# Shaping a nanobody against a NifU domain

The target is a NIF system FeS cluster assembly NifU N-terminal domain-containing protein from Katanobacteria. Its modelled binding site is largely helical, with adjoining loops and strands, and mixes hydrophobic and charged side chains.

Target sequence: MTDTLYKDEFLFHYKNQHNNKSLKIKSHVGKDVNSSCGDEISIELEVKDGIIKDVGYSSSGCIISTGAISILSDFIIGKNLDFVDKLNEDEYIKLLGIDLTFARRKCALVGFTALKNSLNKNEKK

Starting nanobody: EVQLQASGGGLVQAGGSLRLSCAASRSSSSRIHDGWYRQAPGKQRELVASIRPDGTLYYPDSVKGRFAISRDNAENTVYLQMNSLKPEDTAVYYCNTILPLLREFWGQGTQVTVSS

Folding the sequences together gives this model.
């Protein structure tokens, strides 16, 4: 199913890349790469008292991966880490609410996977 | 754009019940998550109930068995039935909805005060 109602809003995110920035305070960092298409996303979080106060990311990828991380980054600011940690892939895709092929689903998940990696590792801070 | 109006709060004695309502400003079949949150003074806002379009429900252990969320799509209204209320349930209650692309909208809140 294609839903043209949301196409302009998705493209707006791709073009404007909300929160594509570096953080001064980064308590969590994560990264993921989709080796099939070379999409790469790094994400940084400032977390205080279990709440995500700010998000920064860098994205090198397709329209789908870049638009999705812009959308996801806006959504998680103000959220409890526990809520985000319990959010799984299927639930995230349903909340995006766009119809994706299997290949495009993988692109949409690069940013989500980078985020999940940032929650379960202290690799870079 | 969706505007949400939460109502139904008030003062109630412990053991009592209240029913909160959250009316949406427009009809939208694209809502994919509706929820109720609460925030007590000095505490973080916490989710207390949610409902998805397929009817899937969630409650944290602190309210499970006492709170029930429901939705009336014809009236664009989400309800929270709160039973067996405790002083610890005192908070401002906020409703929330999520549209596709993780677009989130919040109501203003309604005060619930439970006296012992």
């Amino acid at each position: 199913m294609t839903d043209t109602l949301y196409k302009d809003e998705f493209l707006f995110h791709y073009k404007n890349q909300h929160n594509n920035k570096s953080l001064k305070i980064k308590s969590h960092v994560g990264k993921d790469v989709n080796s099939s298409c070379g999409d790469e996303i790094s994400i940084e979080l400032e977390v205080k008292d279990g709440i995500i106060k700010d998000v920064g990311y860098s994205s090198s990828g397709c329209i789908i991966s870049t638009g999705a991380i812009s959308i996801l980054s806006d959504f998680i600011i103000g959220k409890n880490l526990d809520f985000v940690d319990k959010l799984n892939e299927d639930e995230y895709i349903k909340l995006l609410g766009i119809d994706l092929t299997f290949a495009r689903r993988k692109c949409a998940l690069v940013g989500f996977t980078a985020l999940k990696n940032s929650l379960n590792k202290n690799e870079k801070k | 754009e969706v505007q949400l109006q939460a109502s139904g709060g008030g003062l109630v004695q412990a053991g009592g019940s209240l029913r909160l309502s959250c009316a949406a400003s427009r009809s939208s079949s694209s809502r994919i998550h509706d929820g109720w949150y609460r925030q007590a003074p000095g505490k973080q806002r916490e989710l207390v109930a949610s409902i998805r379009p397929d009817g899937t429900l969630y409650y944290p252990d602190s309210v499970k068995g006492r709170f029930a969320i429901s939705r009336d799509n014809a009236e664009n209204t989400v309800y929270l039935q709160m039973n067996s209320l405790k002083p610890e349930d005192t908070a401002v209650y906020y409703c929330n909805t999520i549209l596709p692309l993780l677009r989130e909208f919040w109501g203003q809140g309604t005060q619930v005060t439970v006296s012992s």

All structures and binding effects here are predictions, however plausible, and none has been measured.

In the starting model, the binder's CDR3 loop sets Leu101 and Leu102 against mostly hydrophobic target residues. Binder Arg52, Arg103 and Glu104 form salt bridges with target Glu91, Glu9 and Lys79, respectively. Each trial alters the working design, meaning the best so far, and is compared with it.

## 1. L102F

What happens when L102F puts an aromatic ring in CDR3?

Predicted affinity decreases, and the change is dropped. Binder Leu102 nestles among target Ile71, Leu72, Phe75, Tyr92, Leu95 and Leu96, with a backbone hydrogen bond to Leu95. The variant cannot be placed reliably, so contacts give no explanation. The larger ring may fit poorly in this particular design.

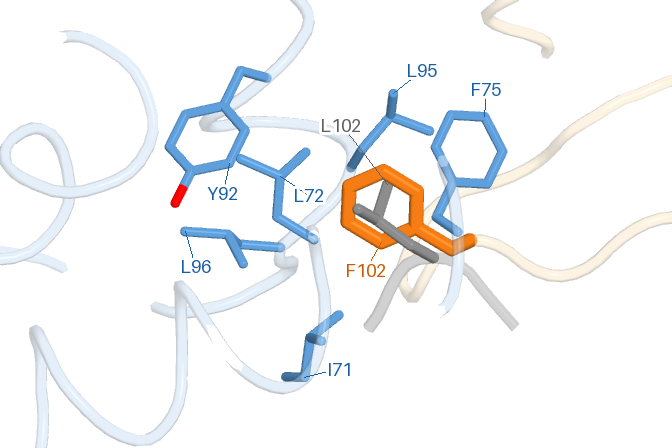
L102F near target Ile71, Phe75 and Leu95, with the old side chain gray, the new one orange and target residues blue. Each close-up shows one of several predicted models, with close polar atoms joined by dashes; a bond that most other predictions lack is treated as absent in the text.

## 2. P100L

How does the complex respond to P100L, also in CDR3?

The change is predicted to destabilize it, so proline stays. Binder Pro100 rests against target Tyr6 and Gly97, while the leucine variant has no dependable model. Proline restricts the backbone and may help hold the loop in shape.

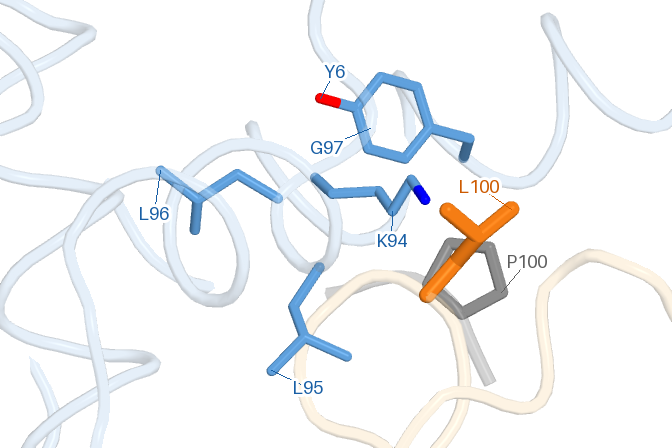
P100L beside target Tyr6, Leu96 and Gly97.

## 3. R52F

What does R52F, exchanging a CDR2 charge for a ring, do to binding?

Computed binding goes up, and R52F enters the working design. Binder Arg52's salt bridge to target Glu91 gives way to Phe52 lying against target Phe83, Leu87 and Glu91. Burying this hydrophobic surface probably outweighs the lost bridge, although binder Asp54 now sits near the similarly charged target Glu91.

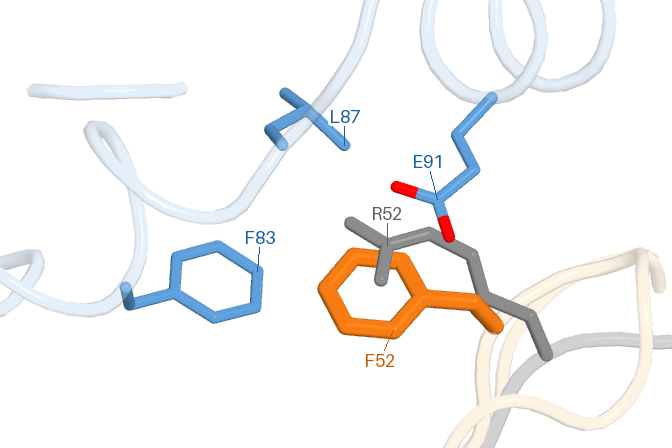
R52F with target Phe83, Leu87 and Glu91.

## 4. S50F, P53E, D54H and I98K

How do S50F, P53E and D54H in CDR2 fare alongside I98K in CDR3?

The set is predicted to be severely damaging and is discarded. Beforehand, binder Ile98 touches target Phe75 and Leu95, and binder Pro53 touches target Lys94 and Leu95. Lysine may be costly against those hydrophobic residues, but the variant's position is uncertain and no single change can be blamed.

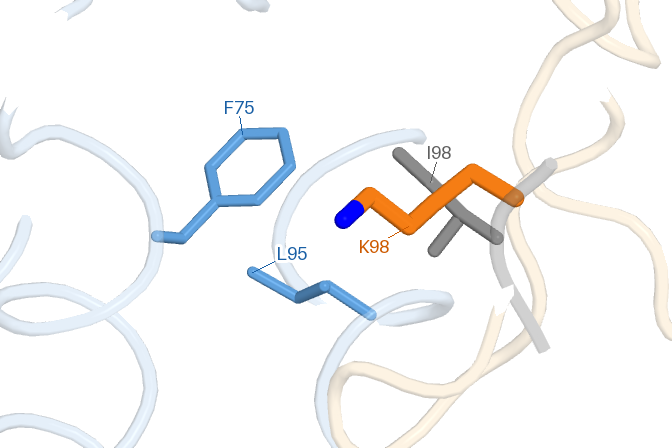
I98K near target Phe75 and Leu95.

## 5. I32V, D54S, I98V and L102I

What follows from I32V, D54S, I98V and L102I, spread across all three CDRs?

Predicted affinity increases greatly, and all four are carried forward. Binder Ser54 removes the negative charge near target Glu91, plausibly easing repulsion. Binder Val32 keeps target Leu95 and adds Lys94, while binder Val98 keeps Leu95 but leaves Phe75. Binder Ile102 loses target Leu72 and the backbone bond to Leu95. In the framework, Gln44 gains a hydrogen bond to target Lys48's backbone. The credit cannot be divided among the changes.

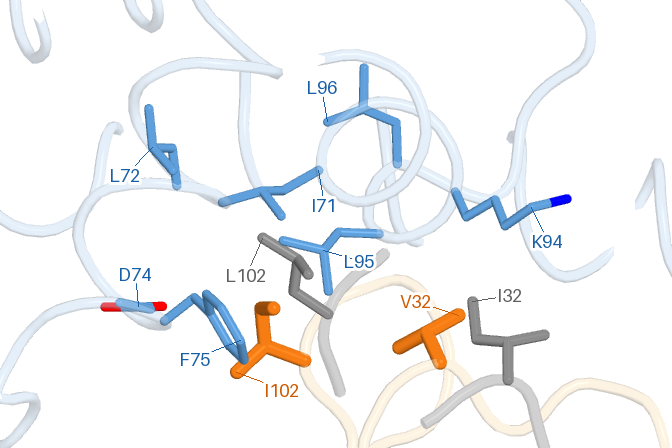
L102I and I32V with target Ile71, Phe75, Lys94 and Leu95.

## 6. Y58L

What is the effect of Y58L in CDR2?

Computed binding goes down sharply, so tyrosine remains. Binder Tyr58 lies against target Asp82, Phe83 and Lys86, whereas leucine reaches only the last two. Binder Gln44 also loses its hydrogen bond. A ring with a polar tip seems better suited to this partly aromatic, partly charged surface.

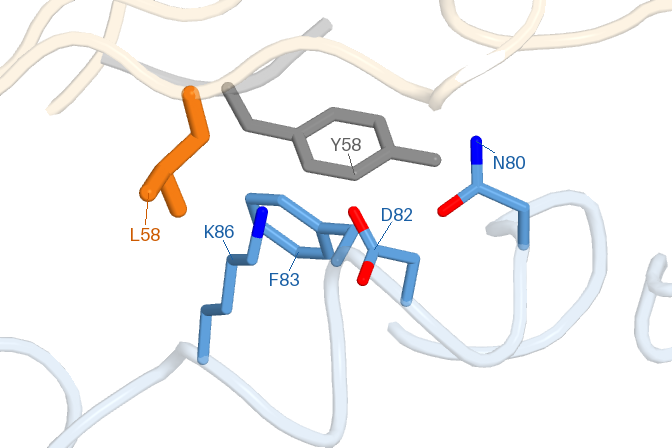
Y58L beside target Asp82, Phe83 and Lys86.

## 7. L57I, Y58L, L101M and R103Y

What if L57I and Y58L accompany the CDR3 changes L101M and R103Y?

They are predicted to destabilize the complex greatly, and none is kept. In the working design, binder Leu101 contacts target Tyr6, Glu9 and Phe10, and binder Arg103 also meets Glu9. No trustworthy arrangement emerges for the variant. Y58L is a suspect, given trial 6, but the others' effects are unknown.

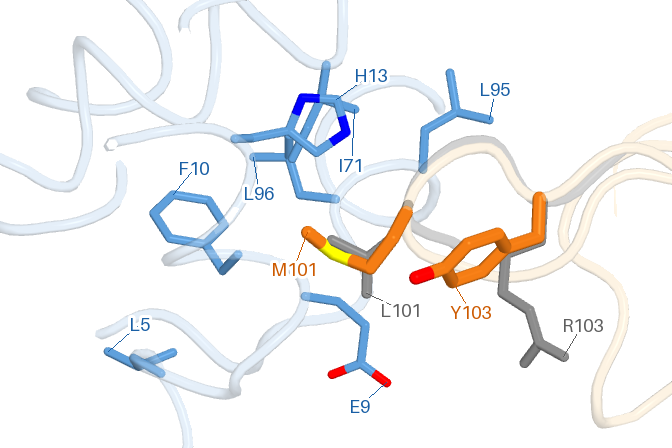
L101M and R103Y near target Glu9, Phe10 and Leu95.

## 8. S30G, F52Y, S54G and Y58L

How does S30G in CDR1 combine with F52Y, S54G and Y58L?

Predicted affinity decreases steeply, leaving the working design as it is. Binder Tyr52 retains phenylalanine's contacts and adds a hydrogen bond to target Phe83's backbone, but binder Leu58 touches only target Lys86. Losing Tyr58 may account for much of the decline, and the glycines could loosen their loops. F52Y cannot be judged separately.

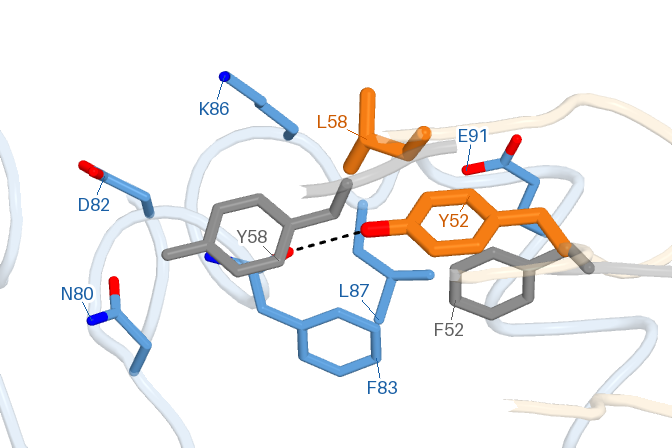
F52Y and Y58L with target Phe83, Lys86, Leu87 and Glu91.

## 9. S54R

What comes of adding a positive charge to CDR2 with S54R?

The change is predicted to be highly damaging, and serine is retained. Binder Ser54 only grazes target Glu91. Arginine might seem a natural partner for that glutamate, yet the variant yields no convincing bound structure. Its bulk, or repulsion from nearby target Lys94, are possible reasons.

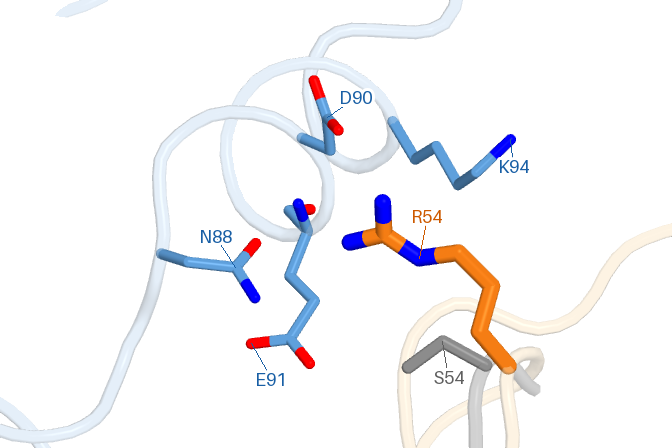
S54R overlaid near target Asp90, Glu91 and Lys94.

## 10. Y58L, V98I, P100K and I102L

Where do Y58L and P100K lead when paired with the reversions V98I and I102L?

Computed binding goes down a long way, so the set is left behind. Binder Ile98 regains target Phe75, binder Leu102 regains target Leu72, and binder Lys100 reaches target Tyr6. Meanwhile, framework contacts with target Lys48, Ile51 and Lys79 disappear. Binder Leu58 keeps tyrosine's neighbours here, though perhaps with a poorer fit. Earlier trials cast suspicion on replacing either Tyr58 or Pro100.

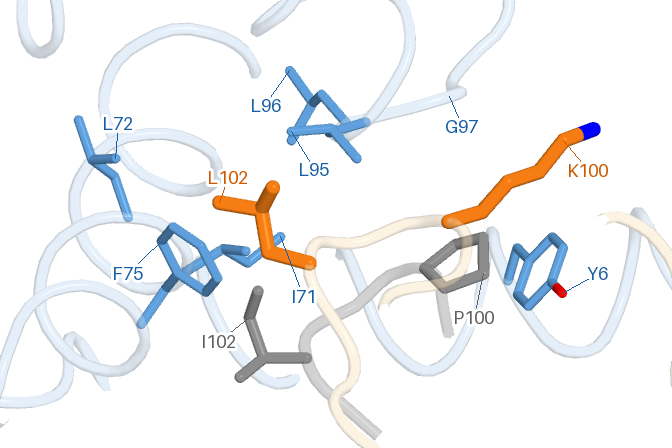
I102L and P100K near target Tyr6, Leu72, Leu95 and Gly97.

## 11. S30G, S50R, L57A and P100F

What results from making S30G, S50R, L57A and P100F together?

Predicted affinity decreases markedly, and all four are dropped. Binder Ser30 and Leu57 have no lasting target contacts, binder Ser50 brushes target Phe83, and binder Pro100 meets target Gly97. Losing proline may again disturb CDR3, but without a reliable model the cause stays open.

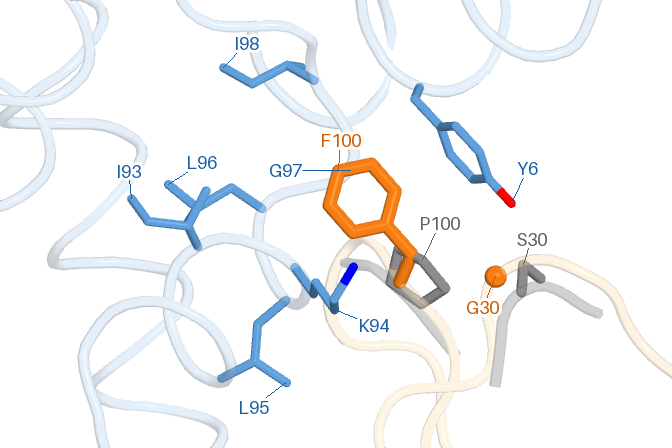
P100F and S30G overlaid near target Tyr6, Leu95 and Gly97.

## 12. I102F

How does the present working design take I102F in CDR3?

The change is predicted to be advantageous and is adopted. Binder Ile102 contacts target Ile71, Phe75 and Leu95. Phenylalanine adds target Leu72, Tyr92 and Leu96 and restores the backbone bond to Leu95, apparently filling the pocket better, although binder Arg103 leaves target Glu9.

The same residue lowers predicted affinity in trial 1. Here it replaces isoleucine instead of leucine, and binder positions 32, 52, 54 and 98 differ. The smaller valines may leave room for the ring, but no trial isolates that effect.

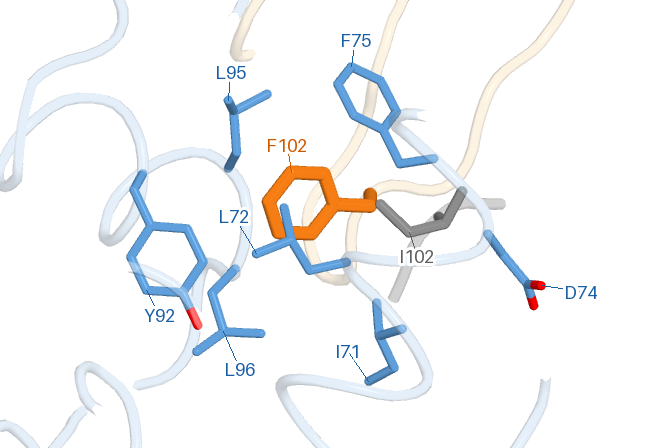
I102F among target Ile71, Leu72, Phe75, Tyr92, Leu95 and Leu96.

## 13. P53I

What does P53I bring to CDR2?

It is predicted to destabilize the complex, so proline stays. Binder Pro53 has no persistent contact by now, whereas isoleucine reaches target Glu91 and Lys94. Elsewhere, binder Pro100 loses target Gly97. Hydrophobic contact with charged residues may offer too little to repay the loss of proline's rigidity.

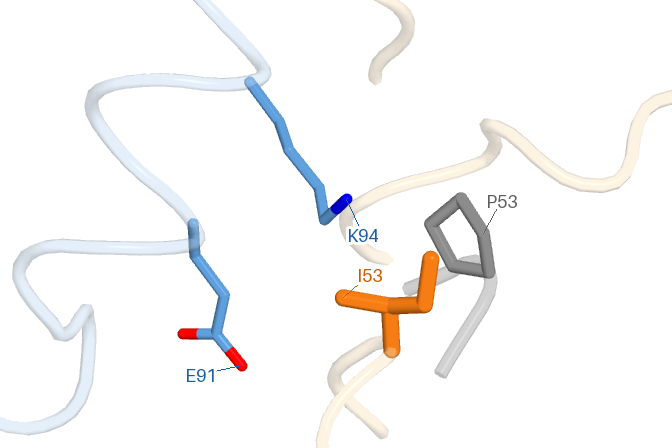
P53I beside target Glu91 and Lys94.

## 14. E104T

How does E104T, late in CDR3, affect binding?

Computed binding goes down substantially, and glutamate is kept. Binder Glu104 lies against target Phe75 and forms a salt bridge with Lys79. Threonine, shorter and uncharged, holds neither, which likely explains the decline. Hydrogen bonds from binder Leu47 and Tyr58 to target Asn80 also vanish.

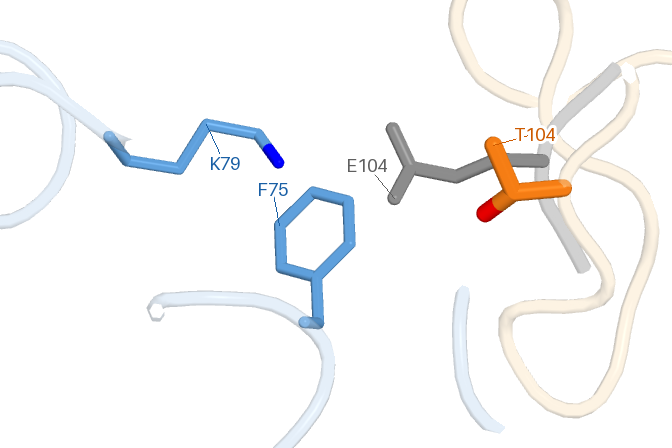
E104T with target Phe75 and Lys79.

## 15. T56S

What happens when T56S removes a methyl group from CDR2?

The change is predicted to be tolerated, with binding about level, and the working design keeps threonine. Binder Thr56 skims target Glu91, while serine hydrogen-bonds to it, and binder Leu57's backbone gains a bond to target Lys86. Such bonds may gain little because they replace bonds to water.

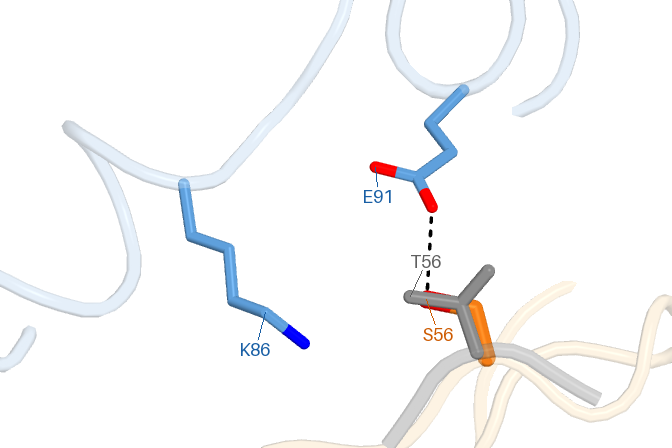
T56S near target Lys86 and Glu91.

## What this target wants from a binder

The best design comes from trial 12. It carries I32V, R52F, D54S, I98V and L102F relative to the start, with much higher predicted affinity and a confidently modelled interface.

Final sequence: EVQLQASGGGLVQAGGSLRLSCAASRSSSSRVHDGWYRQAPGKQRELVASIFPSGTLYYPDSVKGRFAISRDNAENTVYLQMNSLKPEDTAVYYCNTVLPLFREFWGQGTQVTVSS

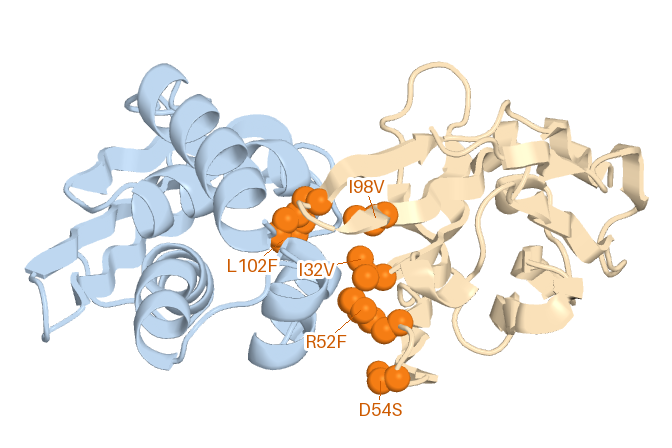
The whole final complex, with the target pale blue, the binder pale orange and side chains that differ from the start as orange spheres.

The predictions favor a hydrophobic CDR3 anchor: binder Phe102 in the pocket around target Phe75 and Leu95, in a design that also has Val32 and Val98. Backbone hydrogen bonds from binder Leu101 and Phe102 support it. Nearby, the models prefer proline at binder position 100 and glutamate at 104, which reaches target Lys79.

Around target Phe83, they favor two CDR2 rings: Phe52 for hydrophobic packing and Tyr58 for packing plus hydrogen bonds to target Asn80 and Asp82. Small, neutral serine appears to suit binder position 54.

The predictions argue against arginine at binder position 54, leucine at 58, threonine at 104, and bulky replacements for Pro53 or Pro100. Extra contacts alone do not ensure better computed binding, and a side chain that fares poorly in one design can merit another try once its neighbours change.